# Side-chain swaps in a minibinder against an IPExxxVDY family protein

Target, an IPExxxVDY family protein from Chitinophagia (possibly a single domain): MSGKLILDQDAINENDFEGSRILGISAPIKNYQFCILLNQYMGFEFRFNPDHEIALKRKNRTYYFSMYEGTEPTTSIQHFVYHNQFDGEYLLPELKHMDFIWWIRGEWIEDEKVNDILQTVRDIKGVQMVAELTPDQIKNKGHLIFE

Starting minibinder: RKLSLKINDGDIDVYIEIIIDKGSNSVDMSSEKGGKKKKISHDEFLHHILSYLLKNKIYDIFDEINSILDEIDEPDFKTIILVAEILKKKLGLN

Folding the sequences together gives this model.
């Protein structure tokens, strides 16, 4: 098709993040232990979902990143926690200081809920920093979209 | 020598098979959900083991395995064998 009808991939990616909240976490904790700690402090039941993989192609190699999926018993809000690195490569290279990225996806996510999550994560031993990130300022947030 | 284990983490079944032969060792780890089987990484396996122990309230082994994992930088072949041997010996898993 001519260039006049090319879909705007950036606009498509922005729709996926509409209403979303994104957290960055700095913690020198192994990914398979960190999500267990989240489950001990909160009831999201994070686990690997074998149906979904996060992969990036860099030159002649594919890098696979861990993604943990959590649920809430009383809402339709989805939770995805990503380990931000694998074998020297970063899922979100602009955020190299963040060990984990947490995508909270849903409608009408209240600020109080996010603040409660931030406070709880700050209380986990070994967590050095947790901050809410502005999705518009994450250039490579499309890497978080699985499938 | 051969060690095989199966655990479940909710609706996900996790399998490990370890074969120790003269000068060679193999570890095969997989998960199965809805009849679909897939190889998994060391990190995925360890997460499921910790999840299993926590959900089943097996706290003494949970703490023991976490203590071992705290001492390492990256899980390797030896780590997976050690964890699997602990599970088989202390829980009688088959």
């Amino acid at each position: 098709m001519s260039g006049k009808l090319i879909l705007d991939q950036d606009a498509i990616n922005e729709n996926d993040f509409e209403g979303s909240r994104i957290l960055g976490i700095s913690a020198p904790i192994k990914n398979y232990q960190f999500c267990i700690l989240l489950n001990q402090y909160m009831g999201f039941e994070f686990r690997f979902n074998p149906d979904h993989e996060i992969a990036l192609k860099r030159k002649n190699r594919t890098y696979y990143f861990s993604m943990y999926e959590g649920t809430e018993p009383t809402t339709s809000i989805q939770h995805f926690v990503y380990h931000n690195q694998f074998d020297g490569e970063y899922l979100l290279p602009e955020l190299k200081h963040m060990d984990f990225i947490w995508w909270i996806r849903g409608e009408w996510i209240e600020d109080e809920k996010v603040n409660d999550i931030l406070q709880t994560v700050r209380d986990i031993k070994g967590v050095q920093m947790v901050a809410e990130l502005t999705p518009d300022q994450i250039k490579n947030k499309g890497h978080l979209i699985f499938e | 020598r051969k060690l095989s284990l199966k655990i479940n983490d909710g609706d996900i079944d996790v399998y490990i098979e370890i074969i120790i032969d003269k000068g060679s060792n193999s570890v095969d780890m997989s998960s199965e959900k809805g009849g679909k089987k897939k190889k998994i990484s060391h990190d995925e396996f360890l997460h499921h083991i910790l999840s299993y122990l926590l959900k089943n309230k097996i706290y003494d082994i949970f703490d023991e395995i976490n203590s071992i994992l705290d001492e390492i930088d990256e899980p390797d072949f030896k780590t997976i064998i050690l964890v699997a041997e602990i599970l088989k010996k202390k829980l009688g898993l088959n």

All structures and binding changes described here were predicted computationally, not measured.

## 1. N66H

Swapping N66 for histidine in the binder's second helix greatly reduced predicted binding. The asparagine had hydrogen-bonded to target Q33, whereas the mutant could not be docked reliably. A bulkier ring may be unable to reproduce the amide's bonding geometry.

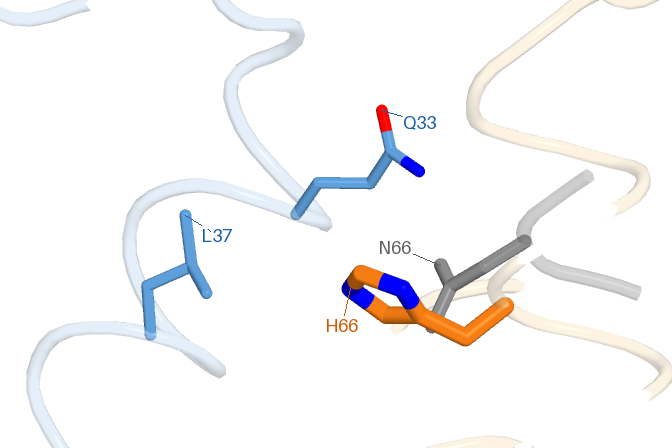
N66H beside target Q33 and L37, with the old side chain gray, the new one orange and target residues blue. Each close-up shows one of several predicted models, with close polar atoms joined by dashes; the discussion ignores those that don't recur across predictions.

## 2. K55R

With K55R in the first helix, predicted binding was essentially unchanged. Arginine formed a salt bridge with target E45 but, like lysine, lay near the positive charge of target R47. Binder D43 also lost contact with target N31, so gains and losses may have cancelled. The swap was not kept.

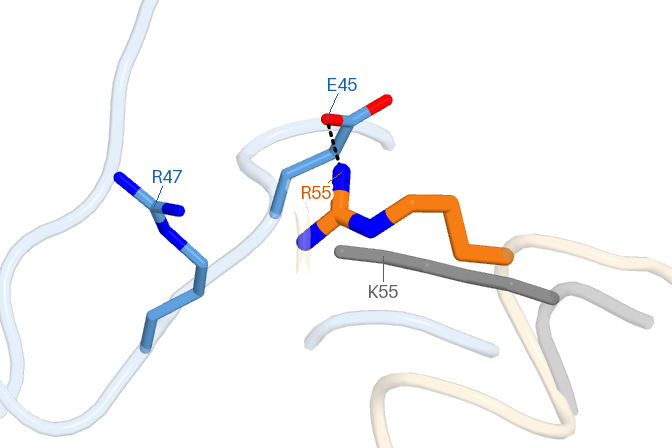
K55R with target E45 and R47.

## 3. P75L

The loop swap P75L made no appreciable difference to predicted binding. Leucine rested against target Y32 as proline had, suggesting that either nonpolar side chain could serve. The starting design remained the incumbent.

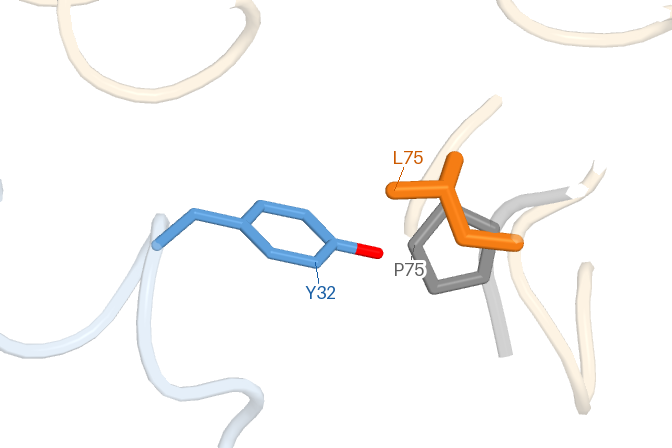
P75L next to target Y32.

## 4. H47W and L69D

Together, H47W in the first helix and L69D in the second reduced predicted binding. H47 had nestled among target Y32, I36, R47, F48 and Y68 and hydrogen-bonded to the target's F46 backbone. L69 had touched target Y32 and bonded through its backbone to target K30. No dependable complex emerged. Crowding by tryptophan or a charge replacing nonpolar packing could be responsible, but the swaps were not tested separately.

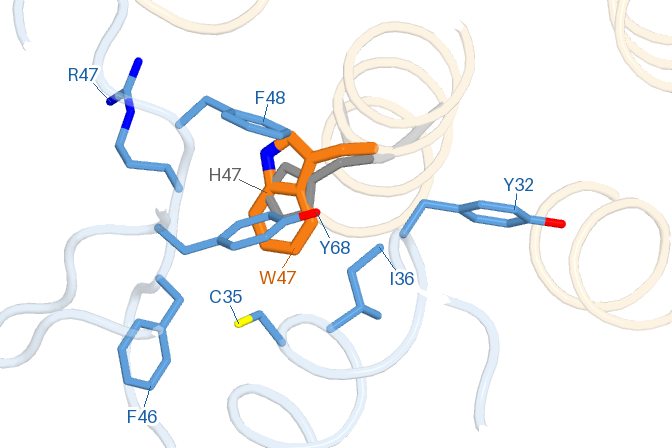
H47W among target Y32, C35, I36, F46, R47, F48 and Y68.

## 5. E44T

Predicted binding was reduced by E44T in the first helix. Glutamate had lain against target F48, and the mutant's placement was uncertain. Threonine, being shorter and less favorable in helices, may have given up that packing.

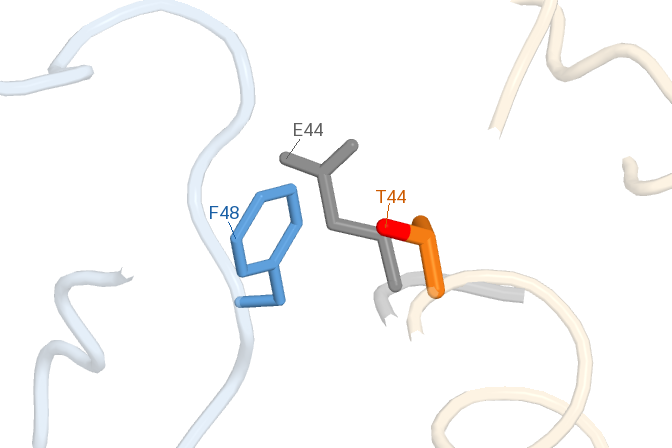
E44T near target F48.

## 6. I12M

In the second strand, I12M sharply reduced predicted binding. Isoleucine had packed against target R47 and P50; with methionine, the model found no convincing arrangement. Hydrophobicity alone was apparently insufficient, perhaps because isoleucine's branched shape also supports the strand.

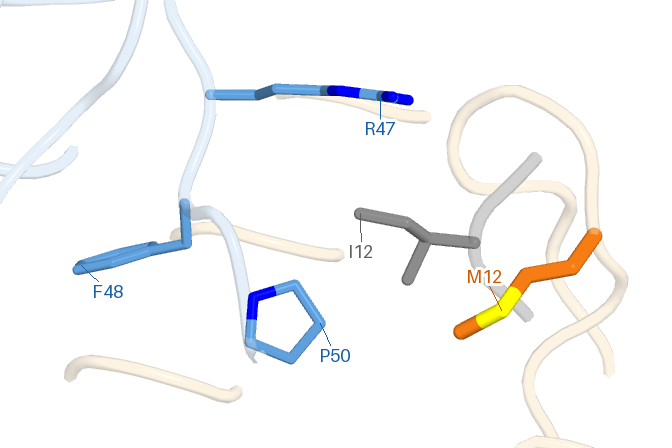
I12M, overlaid on the earlier design's pose, with target R47, F48 and P50.

## 7. L54I

L54I, in the first helix, left predicted binding about the same. Leucine had packed against target Q40, which isoleucine only grazed, and binder K33 lost its salt bridge to target D51. These losses evidently cost little, but the swap was not retained.

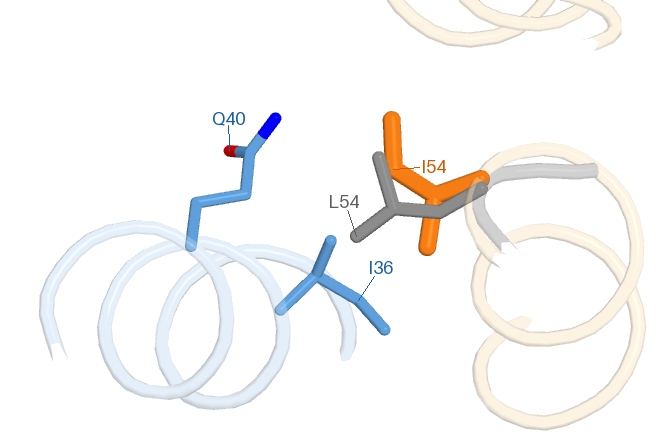
L54I with target I36 and Q40.

## 8. D43N

A large reduction in predicted binding followed D43N in the first helix. Aspartate had hydrogen-bonded to target N31 and contacted both N31 and Y32. The mutant yielded no trustworthy pose. Asparagine is similar in size but neutral, which points to a need for the carboxylate.

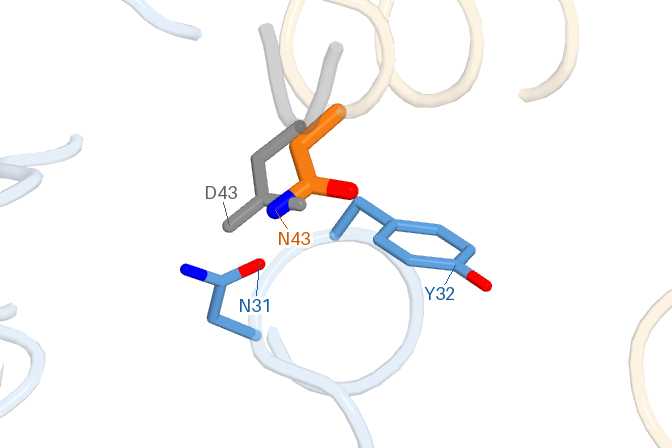
D43N beside target N31 and Y32.

## 9. I12E

Placing glutamate in the second strand, I12E, strongly reduced predicted binding. The mutant had no well-defined position on the target. Although an acid might pair with target R47, it was presumably a poor replacement for isoleucine's compact nonpolar surface against R47 and P50.

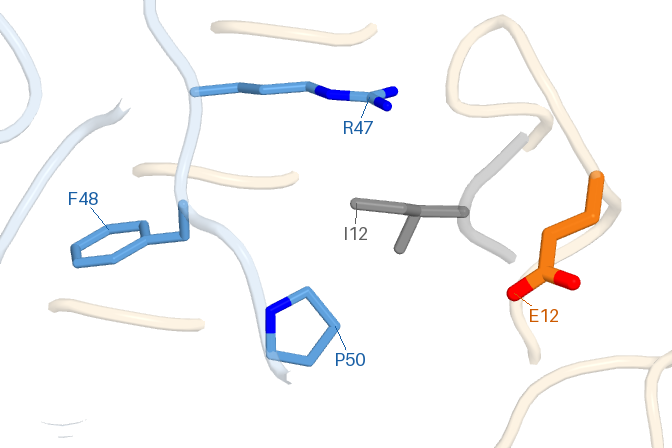
I12E, superimposed on the earlier design's pose, with target R47, F48 and P50.

## 10. L46F

L46F in the first helix improved predicted binding. Like leucine, phenylalanine packed against target Y32, while binder P75 shifted its contact from Y32 to target K30. An aromatic ring plausibly offered the tyrosine a broader, flatter partner. This mutant became the incumbent.

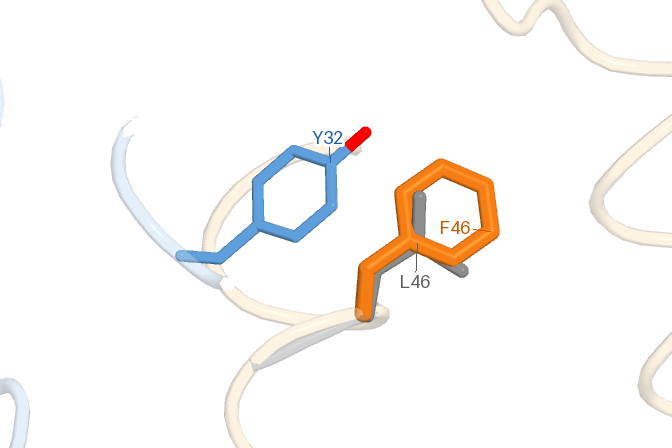
L46F against target Y32.

## 11. S51Y and L54Y

Adding S51Y and L54Y, both in the first helix, improved predicted binding. S51 had scarcely reached target I36, whereas Y51 packed against both I36 and target R47. Y54 kept leucine's contact with target Q40 and extended to I36. Binder H47 drew away from target Y32 and I36 and gained a hydrogen bond to the target's F48 backbone. The rings probably covered the hydrophobic I36 more fully, though their separate contributions are unknown. Both were carried forward with L46F.

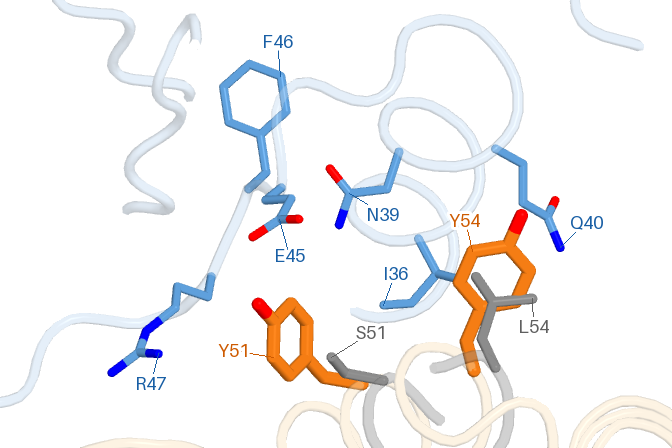
S51Y and L54Y with target I36, N39, Q40, E45, F46 and R47.

## 12. D43V

In the new incumbent, the first-helix swap D43V greatly reduced predicted binding. Valine still touched target Y32 but could not hydrogen-bond to target N31, and binder Y54 lost contact with target I36. Taken with D43N, this suggested that neither a neutral amide nor nonpolar packing could replace the carboxylate.

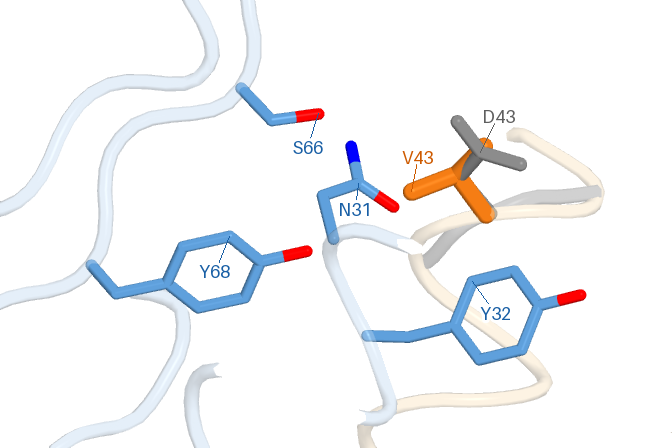
D43V with target N31, Y32, S66 and Y68.

## 13. H48M

Predicted binding was reduced with H48M in the first helix. Methionine packed against target F48, which histidine had only brushed. However, binder D11 lost its salt bridge to target R47, binder I12 left target P50, and binder K33 lost a hydrogen bond to target N49. The local gain seems to have displaced more valuable contacts.

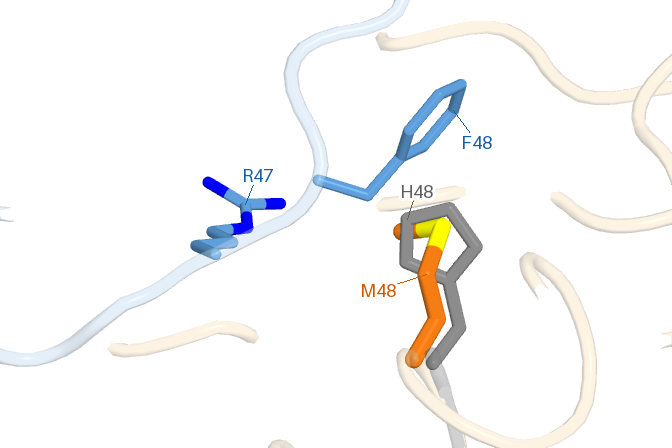
H48M near target R47 and F48.

## 14. H48W

Tryptophan at the same position, H48W, reduced predicted binding severely. It leaned on target R47, and binder M29 and I40 came against target F48. Meanwhile, binder I12 and K33 both separated from target P50, and K33 again lost its bond to target N49. As with methionine, extra packing here appeared to unsettle the binder's strands on this target loop.

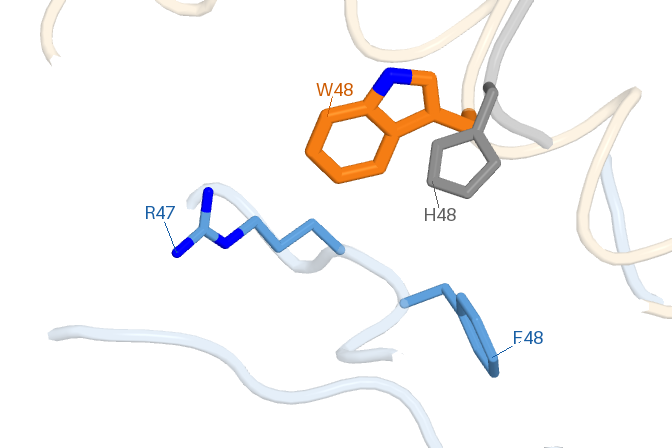
H48W near target R47 and F48.

## 15. I12Y

The second-strand swap I12Y caused a large reduction in predicted binding. Tyrosine made no consistent contact with the target, giving up isoleucine's packing on R47 and P50, and binder K33 lost contacts with target N49, P50 and D51. With methionine and glutamate also disfavored, the site seemed to require isoleucine's compact, branched shape.

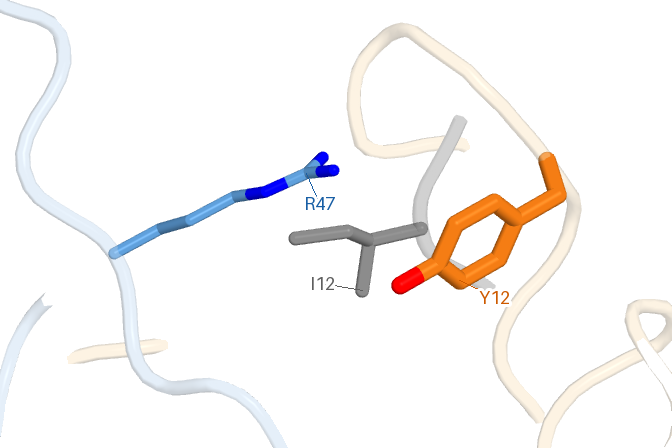
I12Y and target R47, with the old binder overlaid on the new pose.

## 16. N66S

N66S, in the second helix, greatly reduced predicted binding. The asparagine's hydrogen bond to target Q33 gave way to one from the serine's backbone, and binder Y54 slipped off target I36. Since both a larger and a smaller polar residue fared poorly, asparagine's particular reach and geometry probably mattered.

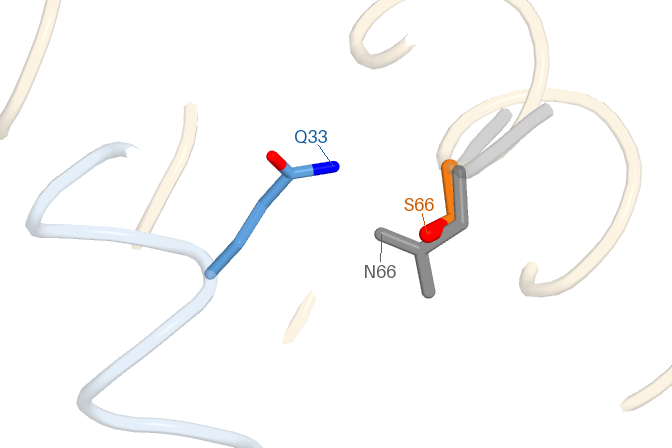
N66S beside target Q33.

## 17. L69M and P75E

Predicted binding was much reduced when L69M in the second helix was combined with the loop swap P75E. In the incumbent, L69 packed against target Y32 and bonded through its backbone to target K30, while P75 rested on K30. The mutant could not be positioned with confidence, so contacts offered no explanation, and neither swap could be singled out.

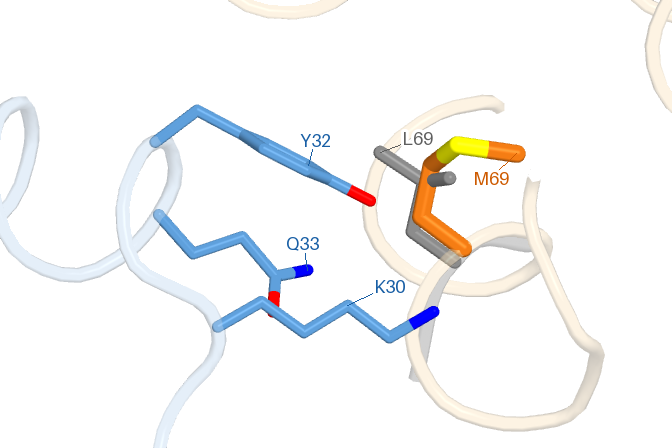
L69M with target K30, Y32 and Q33.

## 18. K38Y

In the fourth strand, K38Y improved predicted binding. Lysine had hydrogen-bonded to the backbone of target P50. Tyrosine instead packed against P50 and hydrogen-bonded to target D51, probably benefiting from a ring that suits proline and a hydroxyl that suits aspartate. The swap was kept.

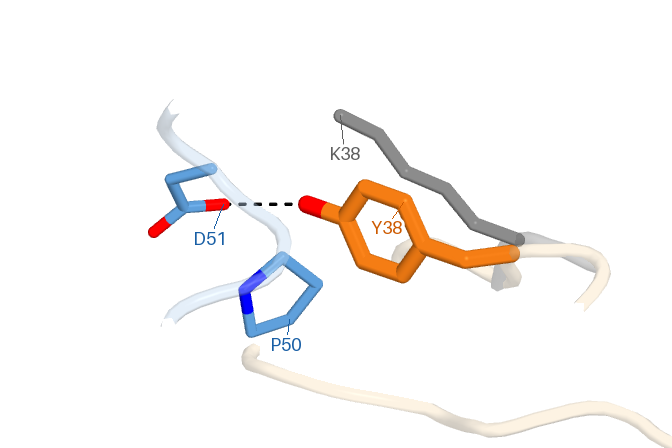
K38Y with target P50 and D51.

## Final design and target preferences

The best design combined K38Y, L46F, S51Y and L54Y. Its interface was modelled with confidence, and its predicted binding was greatly improved over the start.

Final minibinder: RKLSLKINDGDIDVYIEIIIDKGSNSVDMSSEKGGKKYKISHDEFFHHILYYLYKNKIYDIFDEINSILDEIDEPDFKTIILVAEILKKKLGLN

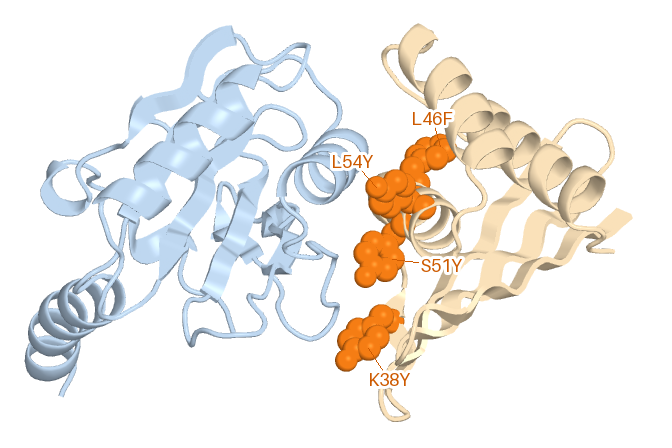
The final complex, with the target pale blue, the binder pale orange and side chains that differ from the start as orange spheres.

The predictions favor aromatic side chains against the target helix bearing Y32, I36 and Q40: phenylalanine at binder position 46 for Y32, and tyrosines at 51 and 54, tested only as a pair, for I36 and its surroundings. Along the target loop from R47 to D51, they favor tyrosine at binder 38 and the compact isoleucine at 12, both against P50.

Polar contacts appear to need exact partners: aspartate at binder 43 for target N31, and asparagine at 66 for target Q33. Binder E44 and H47, both against target F48, and L69, against target Y32, are best retained, although the latter two were changed only alongside other swaps. Binder D11 and K33, which formed salt bridges with target R47 and D51, were never varied.

The predictions disfavor even conservative swaps at binder 12, 43 and 66, as well as methionine or tryptophan at 48, where added packing came with the loss of existing contacts along the target's R47 to D51 loop.